# Substitutions in a minibinder against a hemerythrin-like protein

The target was a hemerythrin-like domain-containing protein from Desulfovibrionaceae.

Target sequence: MDNLWKQEYLLDLDNIDDQHKKFFELTAGIVQLAERIEDSHAIEQIIKAIGGLRVYAFLHFKTEEELLLKYAFPGYLHHTAFHNMYLENMIKLEKEFKIMLKKKHGGEDINVAMVEYLTHMADYVAGWWAEHIVKQDSIYAKYIIEHRKEFGHCE

Starting binder: NEIEKVIDRRVDFLIEFLREFIGDEEELEELREAMIETFREELKKGNSPSSIFYELYRKYLFPYL

A model of the two together, with the target as the first chain:
């Protein structure tokens, strides 16, 4: 369905572009699942999706950072700072959601607050990726494409 | 320098998280030094900052999540 992905996010780096699309798919999935917050199966799937966003981000950032190092991208360390801020924020957001889960299991009526929180998380994730791709990833993608032949044959 | 700032930021995040569970400041300082050492060693091997951060997160923080 209409997802959060936009054509303008393409960097023309196939593996990277495919990985970027995955984040928007996962984020849209969380929003859809939050509509069924009263269903215990939906909650289990939300927990898995949030964990997936975190784990997949680590794997994806590893892929990007290794690529940037391979091509000696001058902005390498600056770029990794954005990655770590995202990871730190996602860890905090996941922790807060787990606290809400404990309150729910303890009998508190917090479904509305949980849906609002998941919507906030999804807005953060989608917004961060859209901005990061357009403003930061585009810079390294241009650099790599311009220097691909020069560094693509490095030992 | 920039690489030391990266190491410090990432280790400080982990230590501040652990401070919630570990009250002994001397123990936290020993952990901080061990994490910095690990980070430097893994960077020298060519491992990415995010990969190293993930390894430290799994080792020290995941048990508390």
């Amino acid at each position: 369905m209409d997802n959060l992905w936009k054509q303008e996010y393409l960097l023309d780096l196939d593996n990277i572009d495919d990985q970027h699309k995955k984040f928007f798919e996962l984020t849209a999935g969380i929003v859809q699942l939050a509509e069924r917050i009263e269903d215990s199966h939906a909650i289990e799937q939300i927990i898995k999706a949030i964990g997936g966003l975190r784990v997949y981000a680590f794997l994806h950032f590893k892929t990007e950072e290794e690529l940037l190092l391979k091509y000696a991208f001058p902005g390498y360390l600056h770029h990794t700072a954005f990655h770590n801020m995202y990871l730190e924020n996602m860890i905090k957001l996941e922790k807060e959601f787990k606290i809400m889960l404990k309150k729910k299991h303890g009998g508190e009526d917090i479904n509305v607050a949980m849906v609002e929180y998941l919507t906030h998380m999804a807005d953060y994730v989608a917004g961060w990726w859209a901005e990061h791709i357009v403003k930061q990833d585009s810079i390294y993608a241009k650099y790599i494409i311009e220097h691909r032949k020069e560094f693509g044959h490095c030992e | 320098n920039e690489i030391e700032k990266v190491i410090d930021r990432r280790v400080d995040f982990l230590i501040e998280f652990l401070r919630e569970f570990i009250g002994d400041e001397e123990e936290l300082e020993e952990l901080r030094e061990a994490m910095i050492e690990t980070f430097r060693e893994e960077l020298k091997k060519g491992n990415s900052p995010s990969s190293i951060f993930y390894e430290l997160y799994r080792k020290y923080l995941f048990p508390y999540l």

Nothing was measured in a laboratory: all structures and outcomes were computed.

(1) The Val6Leu + Tyr54Phe mutant was predicted to bind more tightly than the starting binder and became the parent sequence. In the first helix, Leu6 packed against target Leu77, which valine had only grazed. In the third, Phe54 kept the contact with target Phe58 and added Leu59 and Lys62. Longer reach and removal of a polar hydroxyl could both have helped, but the pose also shifted, so neither substitution could be credited alone.

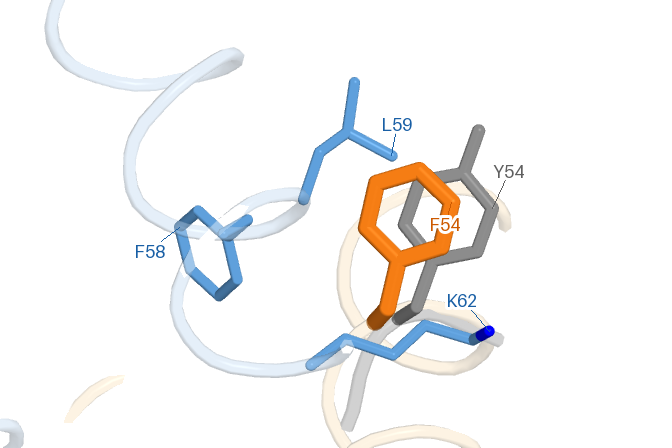
Tyr54Phe beside target Phe58, Leu59 and Lys62, with the old binder overlaid on the new pose (old side chain gray, new orange, target residues blue). Each close-up shows one of several predicted models, with close polar atoms joined by dashes; the text follows the consensus of the predictions, so the two can differ.

(2) Introducing Pro49Ile loosened the modelled grip, and the parent sequence was retained. Proline, at the start of the third helix, had brushed target Leu69 and Tyr76. Isoleucine made a backbone hydrogen bond to target Tyr76 and packed against Thr80. However, the binder shifted, and Arg10 lost its salt bridge to target Glu65, which may have offset the local gain.

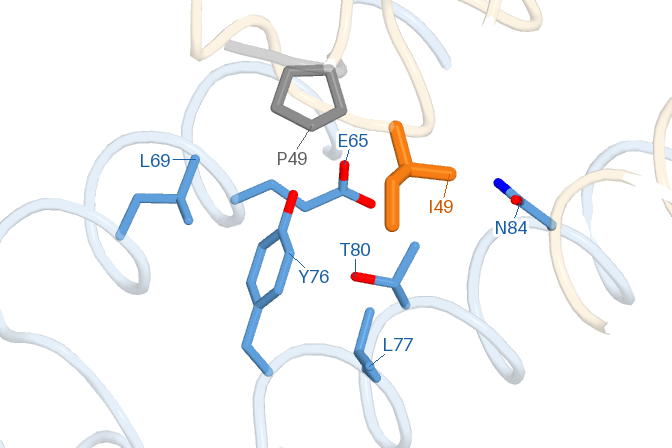
Pro49Ile with target Leu69, Tyr76 and Thr80.

(3) With Phe53Arg + Tyr57Glu, the forecast for binding was severe impairment, and the pair was discarded. Both original rings had rested on target Phe58, with Phe53 also touching target Leu87 and Tyr57 hydrogen-bonding to target Arg54. The mutant could not be placed reliably, perhaps because charged groups suited this hydrophobic patch poorly.

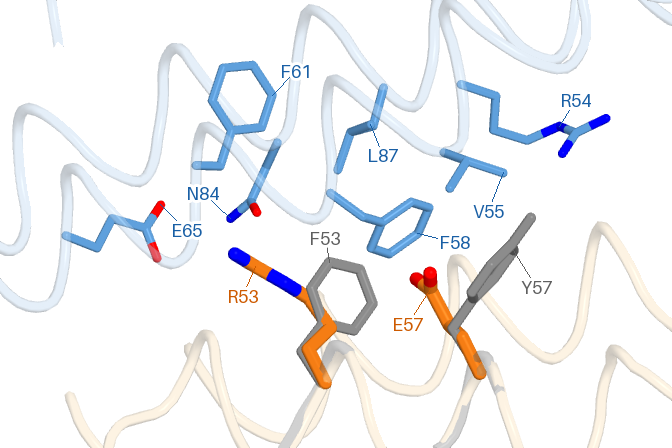
Phe53Arg + Tyr57Glu overlaid on the earlier pose, near target Arg54, Phe58 and Leu87.

(4) The Ser50Gly mutant was expected to bind far less tightly than the parent sequence and was set aside. Serine had packed against target Lys62, whereas glycine offered only a backbone hydrogen bond to target Glu65. Binder Ser48 also lost its hydrogen bond to target Glu66. Other contacts formed, however, so the size of the penalty was not readily explained.

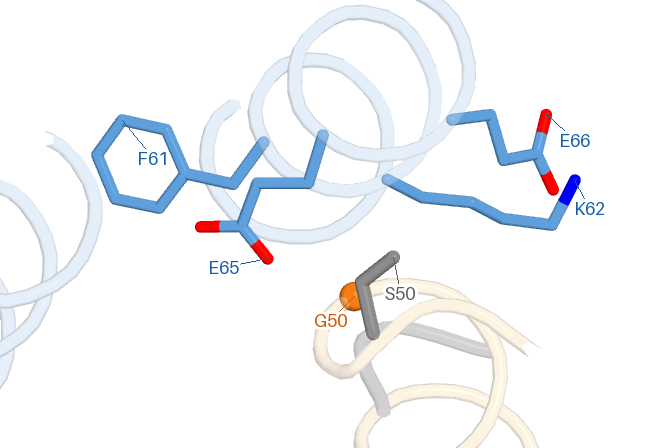
Ser50Gly with target Phe61, Lys62, Glu65 and Glu66.

(5) Arg9Lys greatly weakened the predicted grip and was rejected. From the first helix, arginine had packed against target Asn84 and formed a salt bridge with Glu88. Lysine preserved the charge, yet the binder's position became uncertain, suggesting that arginine's reach and broad guanidinium group mattered.

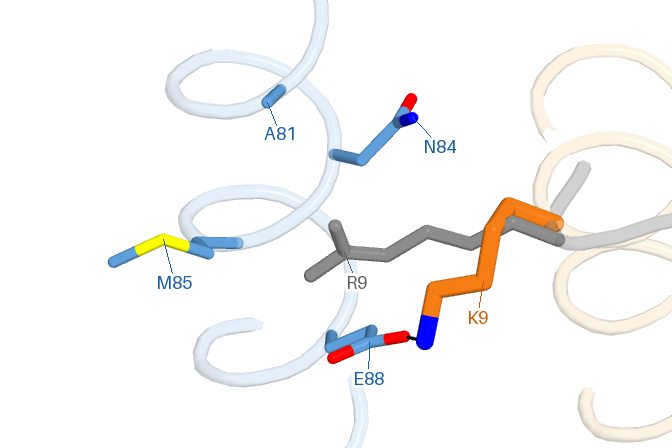
Arg9Lys with target Asn84 and Glu88.

(6) For Arg10Lys + Tyr57Trp, the computed verdict was a large loss of binding, so the parent sequence stood. Arg10 had linked target Glu65 and Asn84 through a salt bridge and a hydrogen bond, while Tyr57 had engaged target Arg54 and Phe58. No dependable complex emerged. Either lysine's more limited hydrogen bonding or tryptophan's bulk might have been responsible.

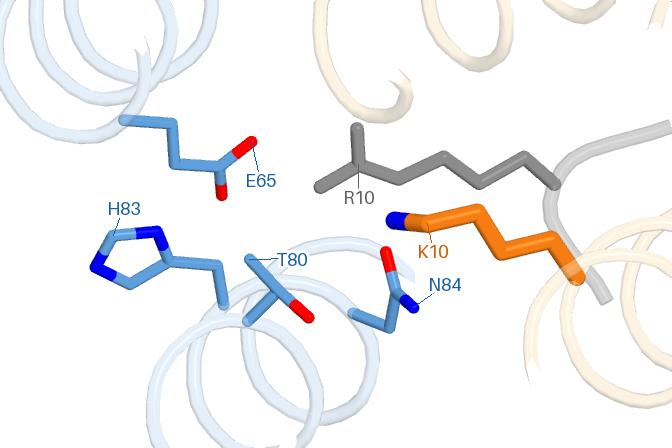
Arg10Lys with target Glu65, Thr80, His83 and Asn84.

(7) The Ser51Thr mutant was predicted to bind about as well as the parent sequence and was not adopted. Serine had made only glancing contact with target Lys62 and Glu66. Threonine packed against the former and hydrogen-bonded to the latter, but these additional contacts brought no evident benefit.

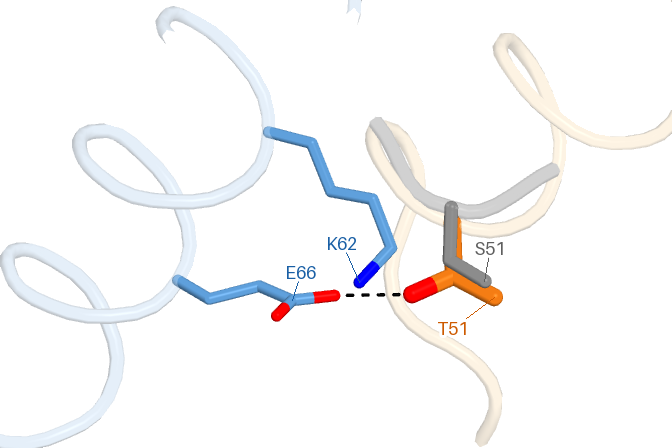
Ser51Thr with target Lys62 and Glu66.

(8) Adding Arg9Trp + Tyr57Gln sharply loosened the modelled grip, and neither was kept. Tryptophan could not reproduce Arg9's salt bridge to target Glu88, and glutamine lacked the ring that Tyr57 had laid against target Phe58. Either loss could have accounted for the poorly defined complex.

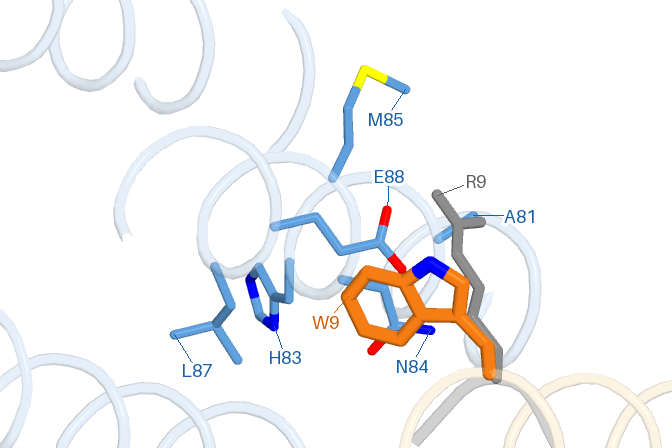
Arg9Trp overlaid on the earlier pose, near target Asn84, Met85 and Glu88.

(9) With Phe17Leu + Pro49Ile + Tyr64Leu, binding was forecast to improve, and this mutant became the parent sequence. Leu17 preserved the packing against target Ile91, and position 64 had no consistent target contact before or after. Ile49 again engaged target Tyr76 and Thr80, while binder Leu6 gained target Thr80 and Ala81. Since Pro49Ile alone had been unfavorable, the gain apparently required one or both of its companions.

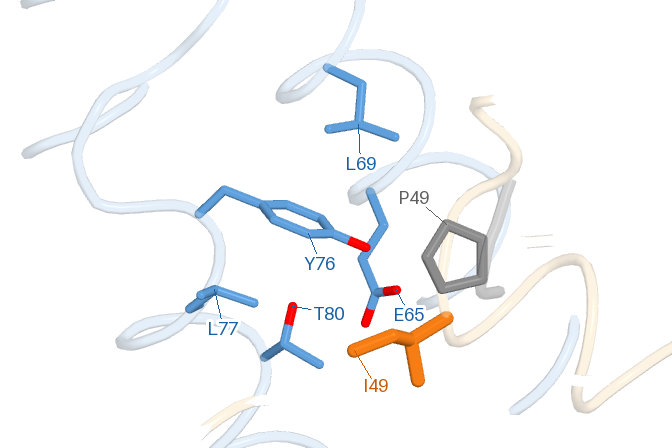
Pro49Ile with target Glu65, Leu69, Tyr76, Leu77 and Thr80.

(10) The Leu6Ile + Phe13Tyr + Ser48Glu mutant was expected to bind much more weakly and was discarded. Leu6 had packed against target Thr80 and Ala81, Phe13 against target Phe58, Leu87 and Ile91, and the loop residue Ser48 against target Glu65. The mutant had no trustworthy pose. Altered branching at 6, a hydroxyl in a hydrophobic patch and repulsion between glutamates were all plausible causes.

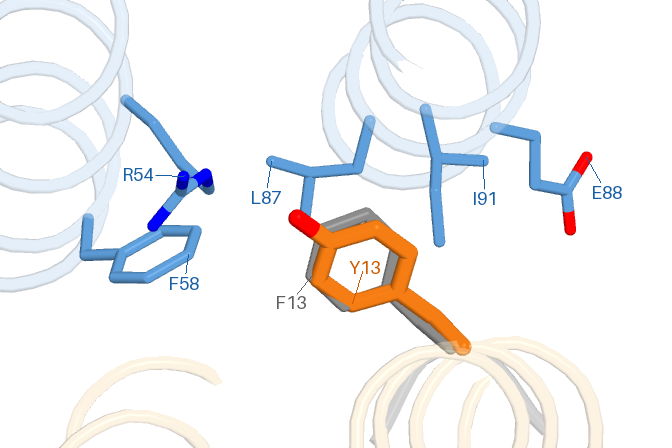
Phe13Tyr overlaid on the earlier pose, near target Phe58, Leu87 and Ile91.

(11) Applying Ser50Gly to the current parent sequence tightened the predicted grip, and it was carried forward. Glycine gave up serine's packing against target Phe61, Lys62 and Glu65 and one hydrogen bond, keeping only the backbone bond to Glu65. Elsewhere, binder Leu6, Leu17 and Ser48 gained target Leu77, Arg54 and Glu66, respectively. The contrast with mutant 4 suggested that removing this side chain helped the binder settle only in the newer background, perhaps because Ile49 now lay next door.

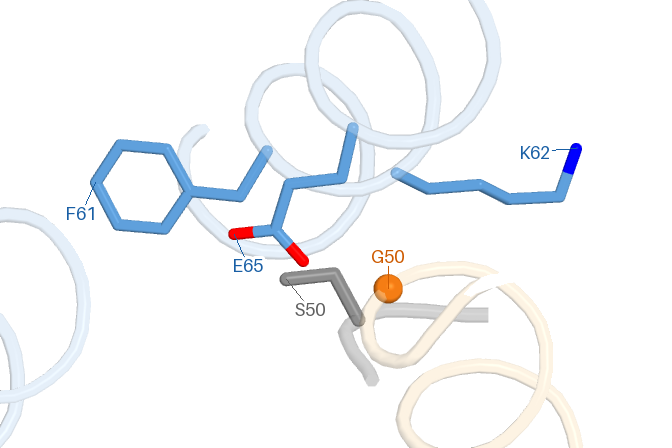
Ser50Gly with target Phe61, Lys62 and Glu65.

(12) For Glu2Phe, the computed verdict was severe impairment of binding, and the parent sequence was retained. Near the binder's amino terminus, glutamate had packed against target Leu77. A ring might have seemed a natural partner for leucine, but the mutant could not be positioned with confidence, and the old contact did not explain why.

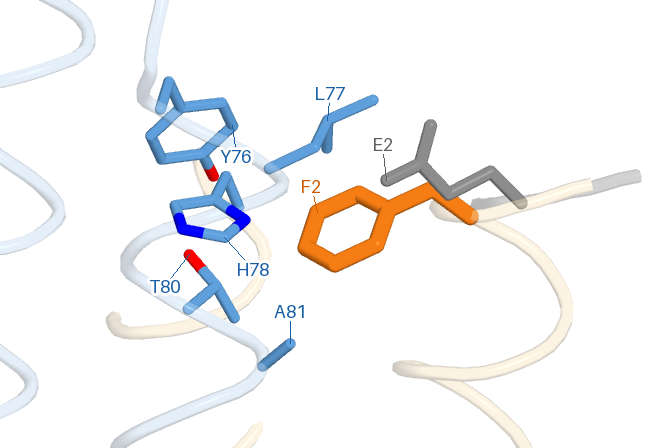
Glu2Phe overlaid on the earlier pose, near target Tyr76, Leu77 and His78.

(13) The Leu6Val mutant was predicted to bind less tightly and was rejected. Leucine had packed against target Leu77, Thr80 and Ala81 and made a backbone hydrogen bond to Asn84. Valine kept only the Thr80 contact, so it was probably too short to span this stretch of target helix.

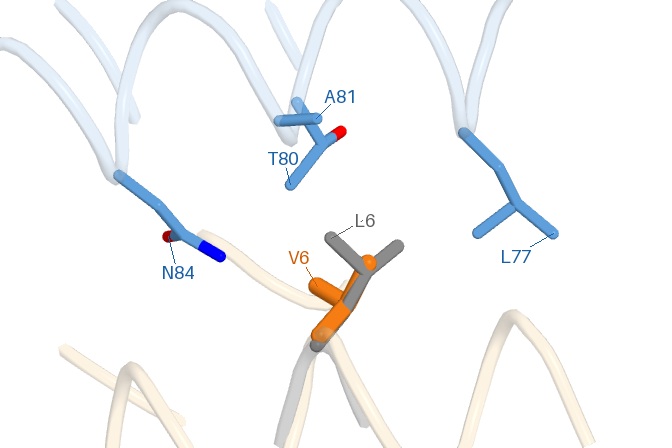
Leu6Val with target Leu77, Thr80, Ala81 and Asn84.

(14) Introducing Phe13Val improved the modelled grip, giving a new parent sequence. Valine lost the ring's contact with target Phe58 but still packed against Leu87 and Ile91. A compact hydrophobic group may have fitted more easily between the helices, although the contacts alone did not account for the gain.

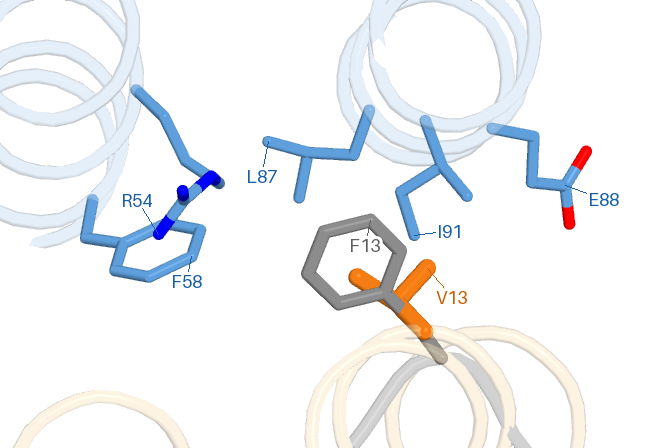
Phe13Val with target Phe58, Leu87 and Ile91.

(15) With Glu2Phe + Glu33Gln, binding was forecast to decline, and the pair was dropped. This time Phe2 was modelled against target Leu77, but it reached no partner that glutamate had not. Position 33, in the second helix, had no regular target contact in either form, and the cause of the decline remained unclear.

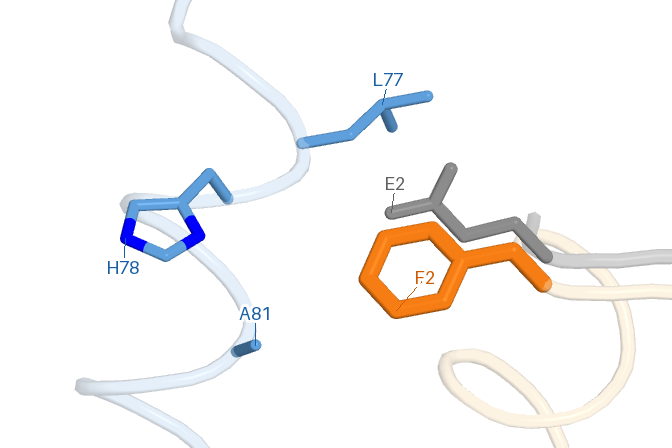
Glu2Phe with target Leu77, His78 and Ala81.

(16) The Glu27Ile + Arg32Lys mutant was expected to bind less tightly than the parent sequence and was not kept. Both positions lay in the second helix, without lasting target contacts before or after. Any effect was presumably indirect, perhaps through the binder's own fold.

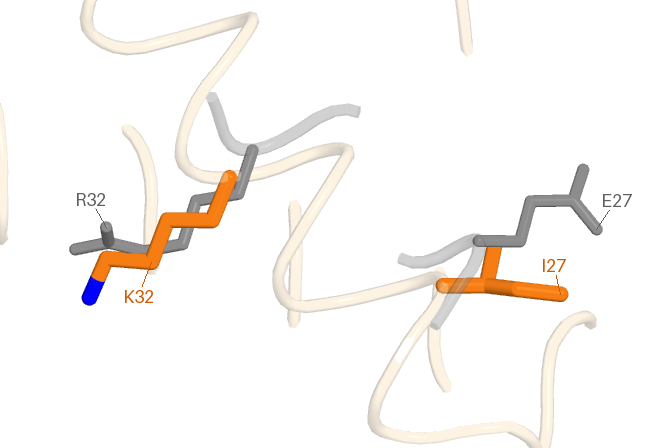
Glu27Ile + Arg32Lys, with no target residue near enough to be drawn.

(17) Adding Glu26Arg + Asn47Arg left the predicted grip essentially unchanged, so the parent sequence stood. Position 26 made no persistent target contact, and loop position 47 merely skimmed target Leu69 as either residue. The added positive charge apparently found no partner.

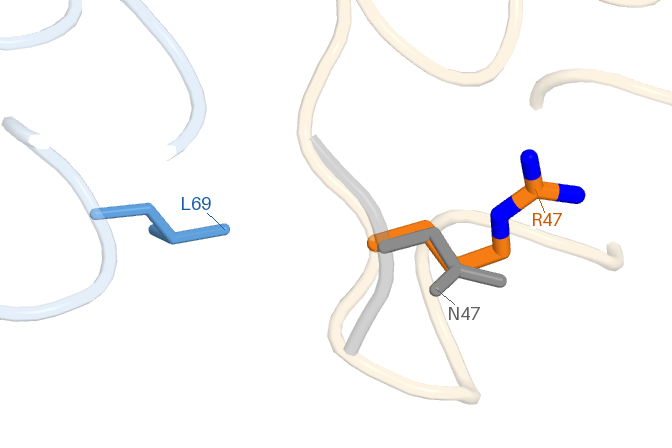
Asn47Arg with target Leu69.

(18) For Val13Lys, the computed verdict was a large loss of binding, and it was rejected. Valine had nestled against target Leu87 and Ile91, whereas the lysine mutant had no reliable placement. Burying a charge against these hydrophobic residues was probably costly.

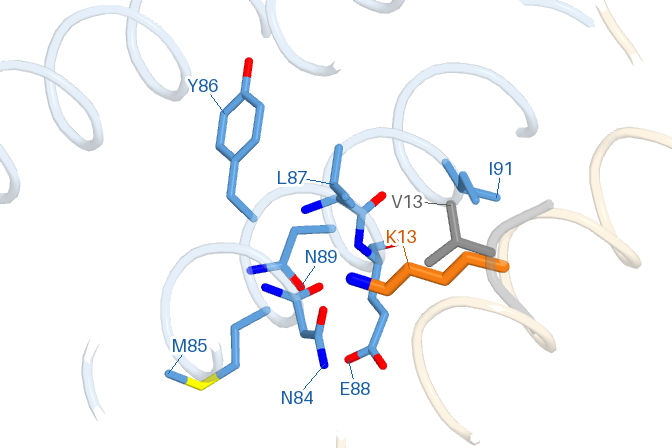
Val13Lys overlaid on the earlier pose, near target Leu87, Glu88 and Ile91.

Mutant 14 was the best overall, with a confidently modelled interface and far better predicted binding than the starting binder. It carried Val6Leu + Phe13Val + Phe17Leu + Pro49Ile + Ser50Gly + Tyr54Phe + Tyr64Leu.

Final binder: NEIEKLIDRRVDVLIELLREFIGDEEELEELREAMIETFREELKKGNSIGSIFFELYRKYLFPLL

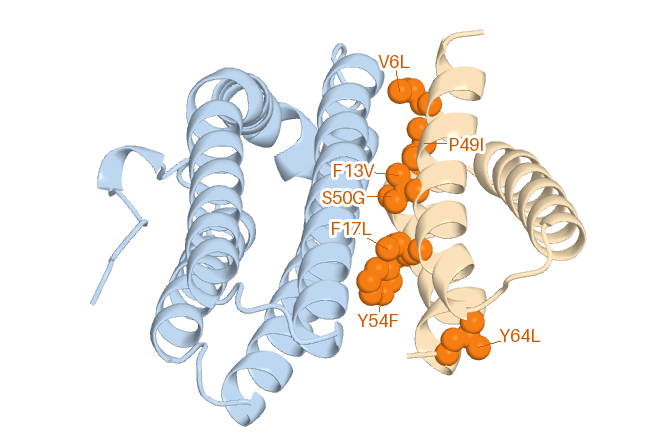
The final complex, with the target pale blue, the binder pale orange and side chains that differ from the start as orange spheres.

The predictions favored a binder that met this target with its first and third helices. In the first, they favored leucine at 6 across target Leu77, Thr80 and Ala81, a small hydrophobic residue at 13 against target Leu87 and Ile91, and arginine at 9 opposite target Glu88. Arg10, linking target Glu65 and Asn84, also appeared worth keeping, though it was never replaced alone.

In the third helix, the best model held aromatic residues at 53, 54 and 57 around target Phe58, also never tested singly. Ile49 beside target Tyr76 and Thr80, and Gly50 beside target Glu65, were favored only with other substitutions present. The predictions argued against charges in the hydrophobic patches, lysine at 9, valine at 6 and phenylalanine at 2, and showed no gain from the changes tried in the second helix.